Antibody Fv variants against a STAS domain-containing protein

The target is a STAS domain-containing protein from Micromonosporaceae: MRSSVLEVSTSPDGSVVIHPHGSVGPDRAVELQQLIVHTVRRVRPLRLIVDLADVHDLDPINLGSVAAACDLGDDHQVAVFLDNPNGSLARRLTAAGVPTQRVRVQ

The starting Fv, with VH and VL each numbered sequentially, is: VH: QVQLVQSGAEVKKPGASVKVSCKAFGYTFTSYLIHWVRQAPGQGLEWVGWIKPNNGGTNYAQKFQGRVTMTRDTSISTAYMELSRLRSDDTAVYYCARLEQLLFRLGIWGQGTMVTVSS VL: DIQMTQSPSSVSASVGDRVTIACRASESISSSLNWYQQRPGKAPQLLIYAASYLHSGVPSRFSGSGSGTDFTLTINSLQPEDFATYYCQQLYDLPWTFGGGTKLEIK

Every structure and every effect on binding described here is predicted by computation, not measured.

Round 1 makes the replacement VH N54R in CDR-H2, where the asparagine only grazes target D71. By the model, the variant is far more likely to bind, and it becomes the parent sequence. The arginine lies against target D71 and forms salt bridges with D71 and D75, while VH Q101 gains contact with target A68. A long, positive side chain probably suits this site because it reaches acidic residues on successive turns of a target helix.

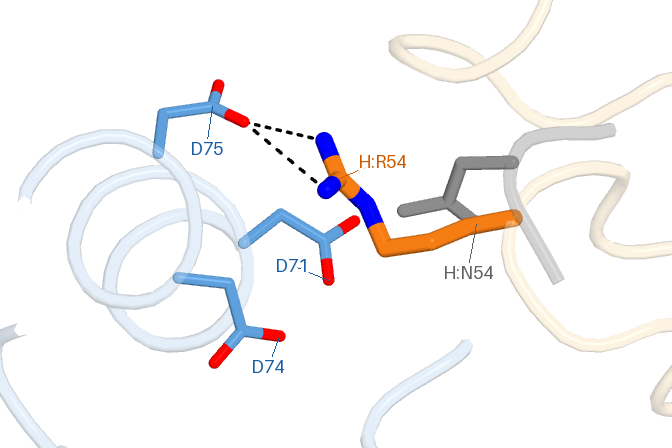
VH N54R is shown with target D71, D74 and D75, with the old side chain gray, the new one orange and target residues blue. Dashes in these pictures mark polar contacts in a single prediction; only those that persist from model to model count as bonds in the text.

Round 2 combines VH F104L in CDR-H3 with VL Y92E in CDR-L3. The phenylalanine rests on target L63 and A96; the tyrosine hydrogen-bonds to target D57, leans on R92 and also bonds to that arginine through its own backbone. The model finds this variant far less likely to bind. It cannot be placed reliably on the target, so its contacts are unknown. Losing either aromatic ring, or bringing a negative charge near target D57, could be responsible.

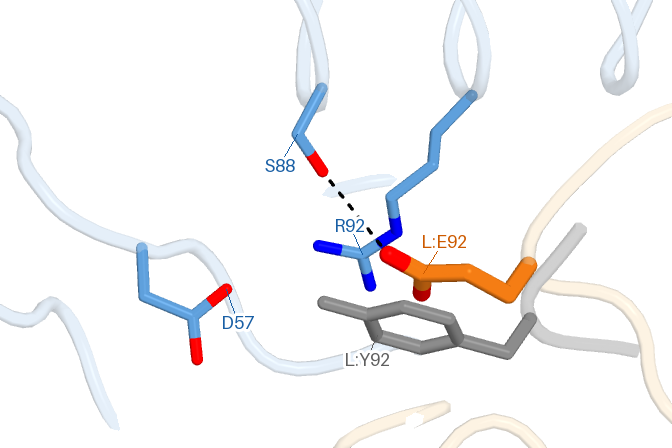
VL Y92E is shown with target D57, S88 and R92.

Round 3 pairs VH L102Y in CDR-H3 with VL L94Y in CDR-L3. The VH leucine touches target Q33 and S65, and the VL leucine touches target A95. Binding is predicted to be far less likely. The tyrosines keep those contacts and add target A68 and A96, respectively, but VL W96 loses target A95. Crowding near A95 is plausible, although neither replacement is tested alone.

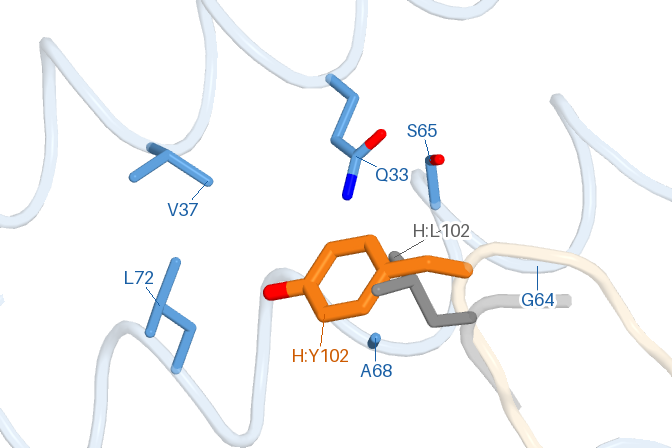
VH L102Y is shown with target Q33, S65, A68 and their neighbors.

Round 4 makes VH R54N together with VH Q101R in CDR-H3. R54 pairs with target D71 and D75, while Q101 contacts target A68 and hydrogen-bonds to the backbone of A96. The result is far less likely to bind, by the model. VH R101 trades the glutamine's contacts for a salt bridge to target D71, which VH N54 scarcely reaches. The new bridge apparently cannot make up for undoing round 1.

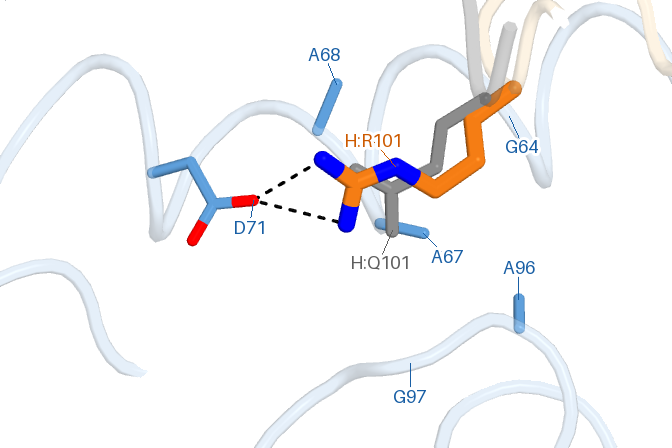
VH Q101R is shown with target A68, D71, A96 and nearby residues.

Round 5 tests VH L103I in CDR-H3, where the leucine sits against target I61. The model rates binding as far less likely. The isoleucine makes no lasting target contact, and its neighbors shift: VH Q101 loses target A68, and VH L102 exchanges target Q33 and S65 for A68. Branching closer to the backbone may disturb the loop, even though size and hydrophobicity are conserved.

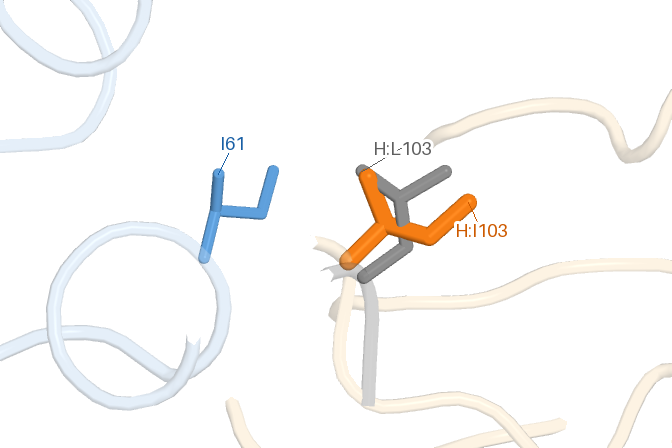
VH L103I is shown beside target I61.

Round 6 combines VH L102F with VL W96F in CDR-L3. The leucine contacts target Q33 and S65, and the tryptophan contacts target A95. This variant is more likely to bind, by the model, and becomes the parent sequence. VH F102 adds target A68, VL F96 retains target A95, VH Q101 gains target A67, and VH F104 gains target P60 and G64. CDR-H3 appears to settle more fully against the helix, but either replacement could supply the benefit. Tyrosine at VH 102 reaches the same residues in round 3, so those contacts alone do not ensure a gain.

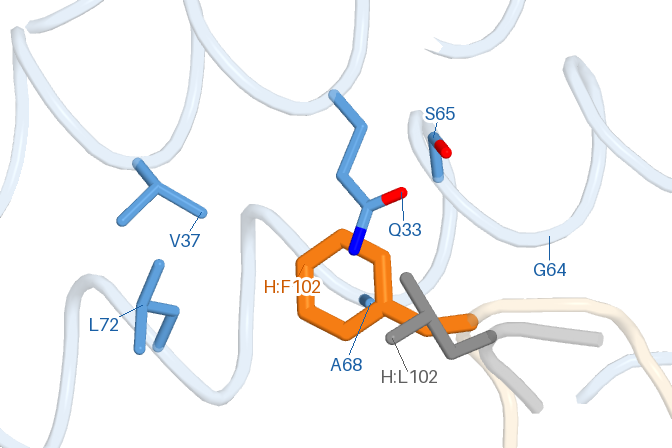
VH L102F is shown with target Q33, S65, A68 and their neighbors.

Round 7 introduces VH K52N in CDR-H2 and VH F102P. The lysine forms a salt bridge with target D71, hydrogen-bonds to the G97 backbone and touches P99; the phenylalanine covers target Q33, S65 and A68. The pair leaves the Fv far less likely to bind in the model. VH N52 keeps only the G97 bond, and VH P102 no longer reaches A68. The lost charge, the lost ring and proline's backbone constraint may each contribute.

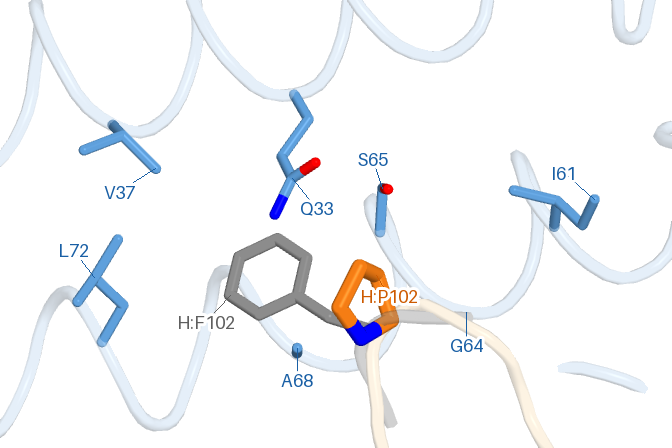
VH F102P is shown with target Q33, S65, A68 and surrounding residues.

Round 8 pairs VH K52Q with VL S31N in CDR-L1. The lysine engages target D71, G97 and P99, whereas the serine only brushes target D59 and P60. Predicted binding becomes far less likely. VH Q52 has just marginal contact with D71 and G97, and VL N31 meets P60 as VL A50 loses it. As in round 7, removal of the positive charge at VH 52 is a likely cause, though it is not isolated.

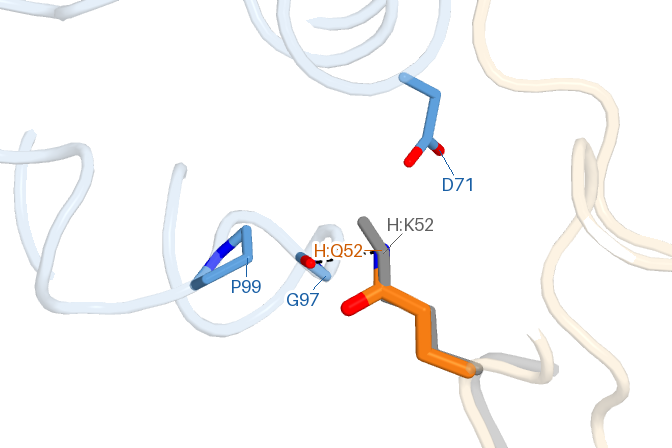
VH K52Q is shown with target D71, G97 and P99.

Round 9 tests VH R54L. In the current parent sequence, this arginine forms salt bridges with target D71, D74 and D75. By the model, the variant is less likely to bind. Leucine still lies against D71 but cannot pair with any of the carboxylates, suggesting that this patch rewards charge more than simple contact.

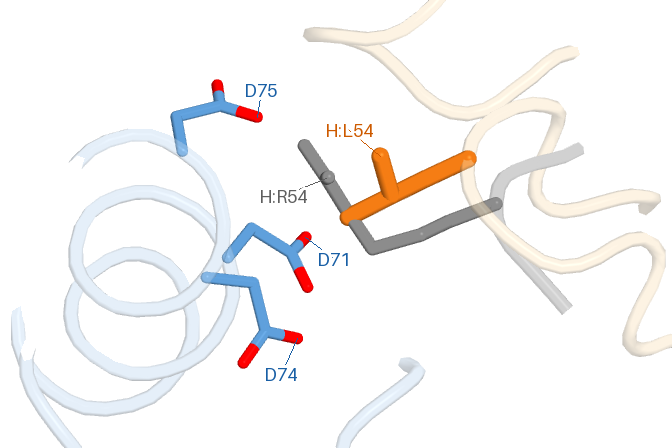
VH R54L is shown with target D71, D74 and D75.

Round 10 makes VL D93E in CDR-L3, lengthening a side chain that forms a salt bridge with target R91. The variant is about as likely to bind as the parent sequence, by the model, and is not kept. The glutamate has no persistent target contact. The bridge to R91 therefore seems to contribute little, as is common when water competes for a charge pair.

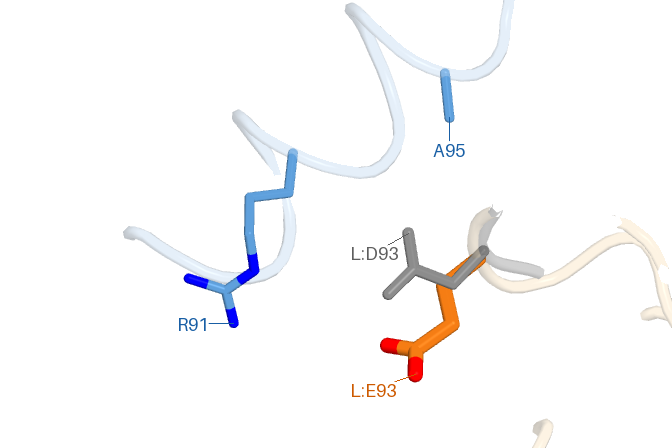
VL D93E is shown with target R91 and A95.

Round 11 tests VL Y53W in CDR-L2, where the tyrosine rests on target I61. The predicted likelihood of binding is essentially unchanged, and the parent sequence stands. Tryptophan also rests on I61, and its larger ring finds no further partner, which may be why it adds nothing.

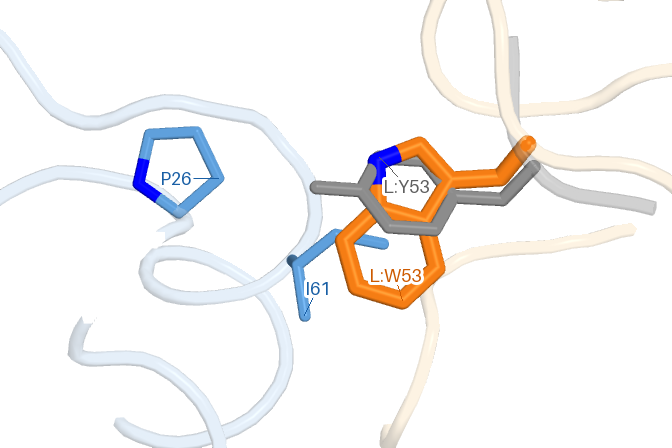
VL Y53W is shown with target P26 and I61.

Round 12 combines VH S31T in CDR-H1 with VL Y92R. The serine skims target D71 and D75, and the tyrosine lies against target R92. The model judges binding about equally likely, and neither replacement is carried forward. The threonine remains peripheral. The new VL arginine forms a salt bridge with target D57 but also sits against the positively charged target R92, so attraction and repulsion may cancel.

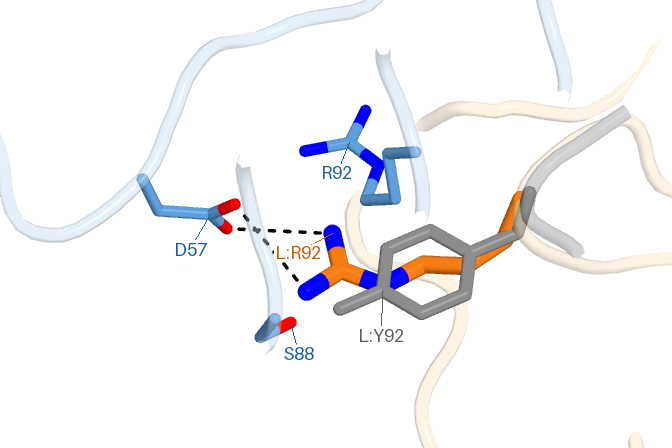
VL Y92R is shown with target D57, S88 and R92.

Round 13 makes VH L33G in CDR-H1 and VH F102L. L33 touches target G97, and F102 spans target Q33, S65 and A68. This Fv is far less likely to bind, according to the model. The glycine holds no stable contact, and VH L102 keeps only S65. VH W50 also loses its hydrogen bond to the target A95 backbone, and VH F104 loses target P60 and L63. The smaller side chains may loosen the VH interface more than new VL hydrogen bonds can offset, although their separate effects are unknown.

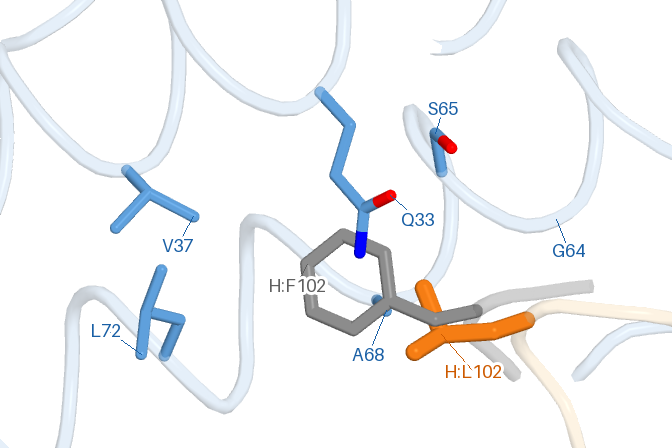
VH F102L is shown with target Q33, S65, A68 and their neighbors.

Round 14 tests VL Y53P, replacing the ring that contacts target I61. Binding is about as likely as before in the model, and the parent sequence is retained. Proline hardly reaches I61. Together with round 11, this suggests that the contact made from VL 53 is dispensable.

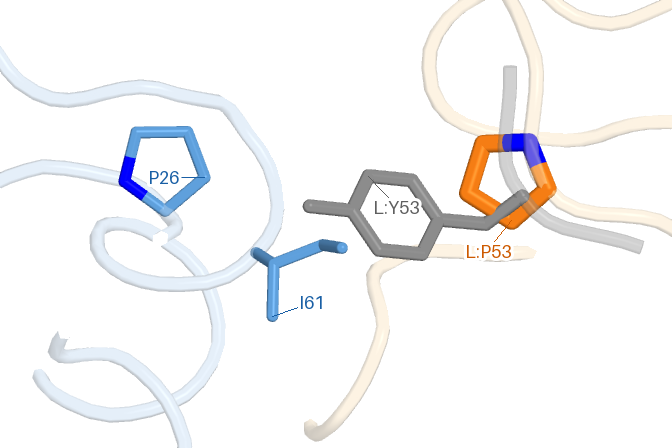
VL Y53P is shown with target P26 and I61.

Round 15 pairs VH L103I with VL A50L in CDR-L2. In this parent sequence the leucine only grazes target I61, while the alanine fits against target P60 and I61. The model makes the variant far less likely to bind. VH I103 has no consistent contact, VL L50 keeps only P60, and the framework residue VL Y49 loses I61. Extra bulk may displace VL from I61, but round 5 shows that L103I could account for the drop by itself.

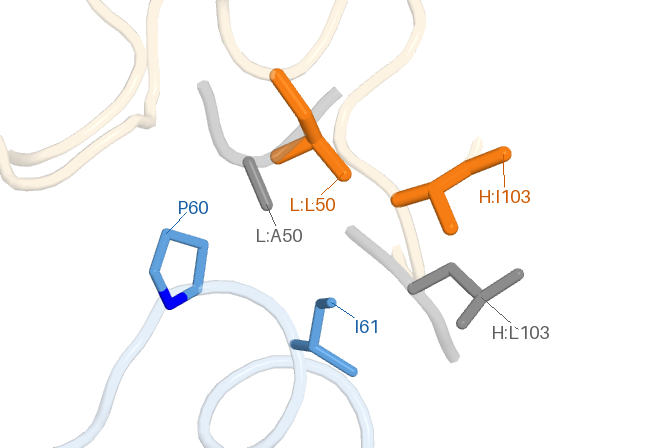
VL A50L and VH L103I are shown with target P60 and I61.

Round 16 makes VH K52R, at the lysine that engages target D71, the G97 backbone and P99. By the model, the variant is neither clearly more nor less likely to bind, so lysine stays. Arginine forms salt bridges with target D71 and D74 and still touches P99, but lacks the G97 hydrogen bond. Set beside rounds 7 and 8, this points to positive charge as the main requirement here.

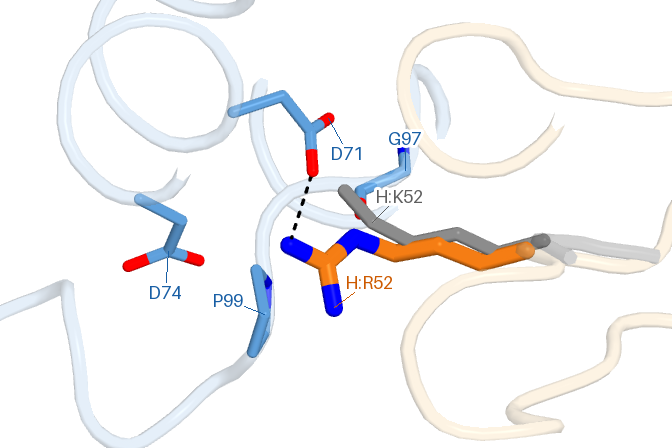
VH K52R is shown with target D71, D74, G97 and P99.

Round 17 tests VH L99F in CDR-H3, where the leucine has no sustained contact with the target. The variant is more likely to bind, by the model, and becomes the parent sequence. The phenylalanine only brushes target A96, while VH L33 loses target G97 and VH Q101 loses target A67. These contacts do not explain the gain; the ring may instead support the loop from within the Fv.

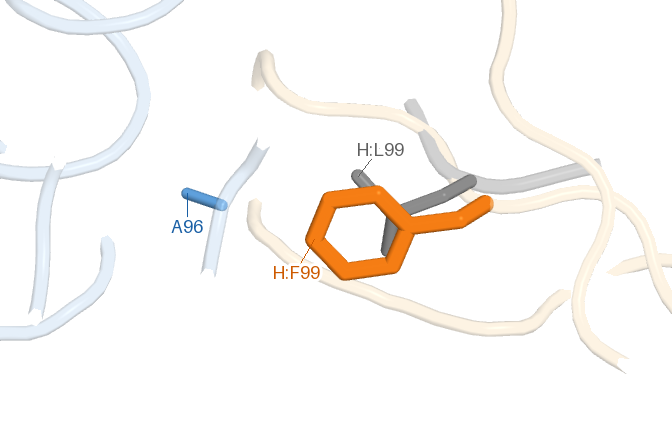
VH L99F is shown beside target A96.

Round 18 makes VH Q101F, where the glutamine touches target A68 and hydrogen-bonds to the A96 backbone. The modelled likelihood of binding stays about the same, and the replacement is not kept. Phenylalanine lies across target A67, A68, A96 and G97, while VH W50 gains target A96 and VH L103 gains target I61. Broader nonpolar contact may roughly repay the lost hydrogen bond.

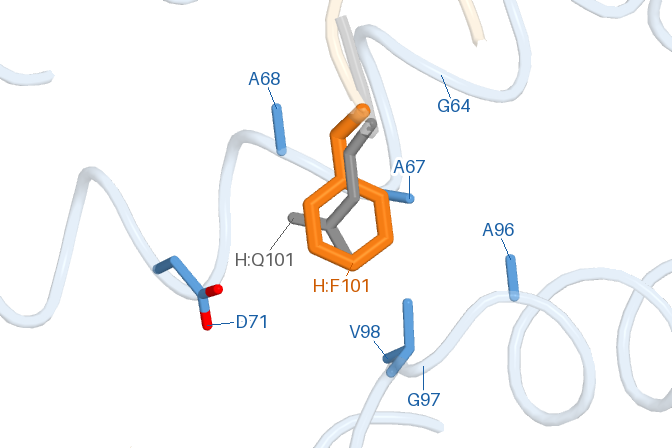
VH Q101F is shown with target A67, A68, A96, G97 and nearby residues.

The best design is the parent sequence from round 17, which carries VH N54R, L99F and L102F and VL W96F. By the model, it is far more likely to bind than the starting Fv, and its interface is predicted with confidence.

Its sequence is: VH: QVQLVQSGAEVKKPGASVKVSCKAFGYTFTSYLIHWVRQAPGQGLEWVGWIKPRNGGTNYAQKFQGRVTMTRDTSISTAYMELSRLRSDDTAVYYCARFEQFLFRLGIWGQGTMVTVSS VL: DIQMTQSPSSVSASVGDRVTIACRASESISSSLNWYQQRPGKAPQLLIYAASYLHSGVPSRFSGSGSGTDFTLTINSLQPEDFATYYCQQLYDLPFTFGGGTKLEIK

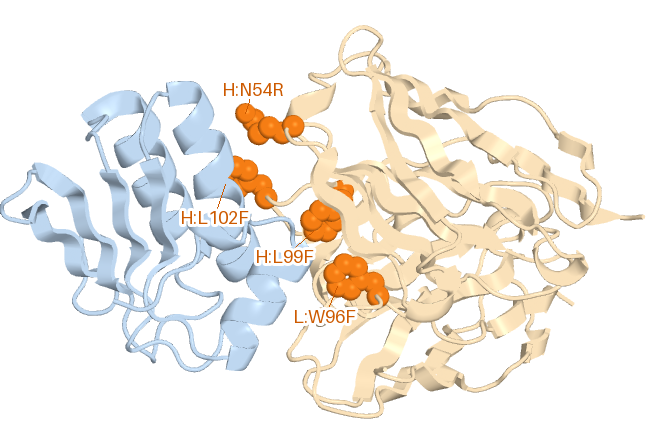
The whole final complex is shown with the target pale blue, the Fv pale orange and side chains that differ from the start as orange spheres.

Against this target, the predictions favor long, positive side chains facing the acidic helix patch of D71, D74 and D75: arginine at VH 54, and lysine or arginine at VH 52. They also favor an aromatic CDR-H3, with VH F102 over target Q33, S65 and A68 and VH F104 over target P60, L63, G64 and A96, although the evidence for both comes from paired replacements. Phenylalanine is preferred to leucine at VH 99 despite little direct contact, and leucine to isoleucine at VH 103, while VH 101 accepts glutamine or phenylalanine. In the modelled interface, VH W50, VL L94 and VL F96 surround target A95, and VL Y49 and A50 cover target I61. VL 53 and 93 tolerate the replacements tried, as does VH 31 alongside arginine at VL 92.

The predictions argue most directly against neutral residues at VH 54 and isoleucine at VH 103. With less certainty about the individual causes, they also disfavor neutral residues at VH 52, smaller side chains at VH 33, 102 or 104, glutamate at VL 92, and the pairing of tyrosines at VH 102 and VL 94.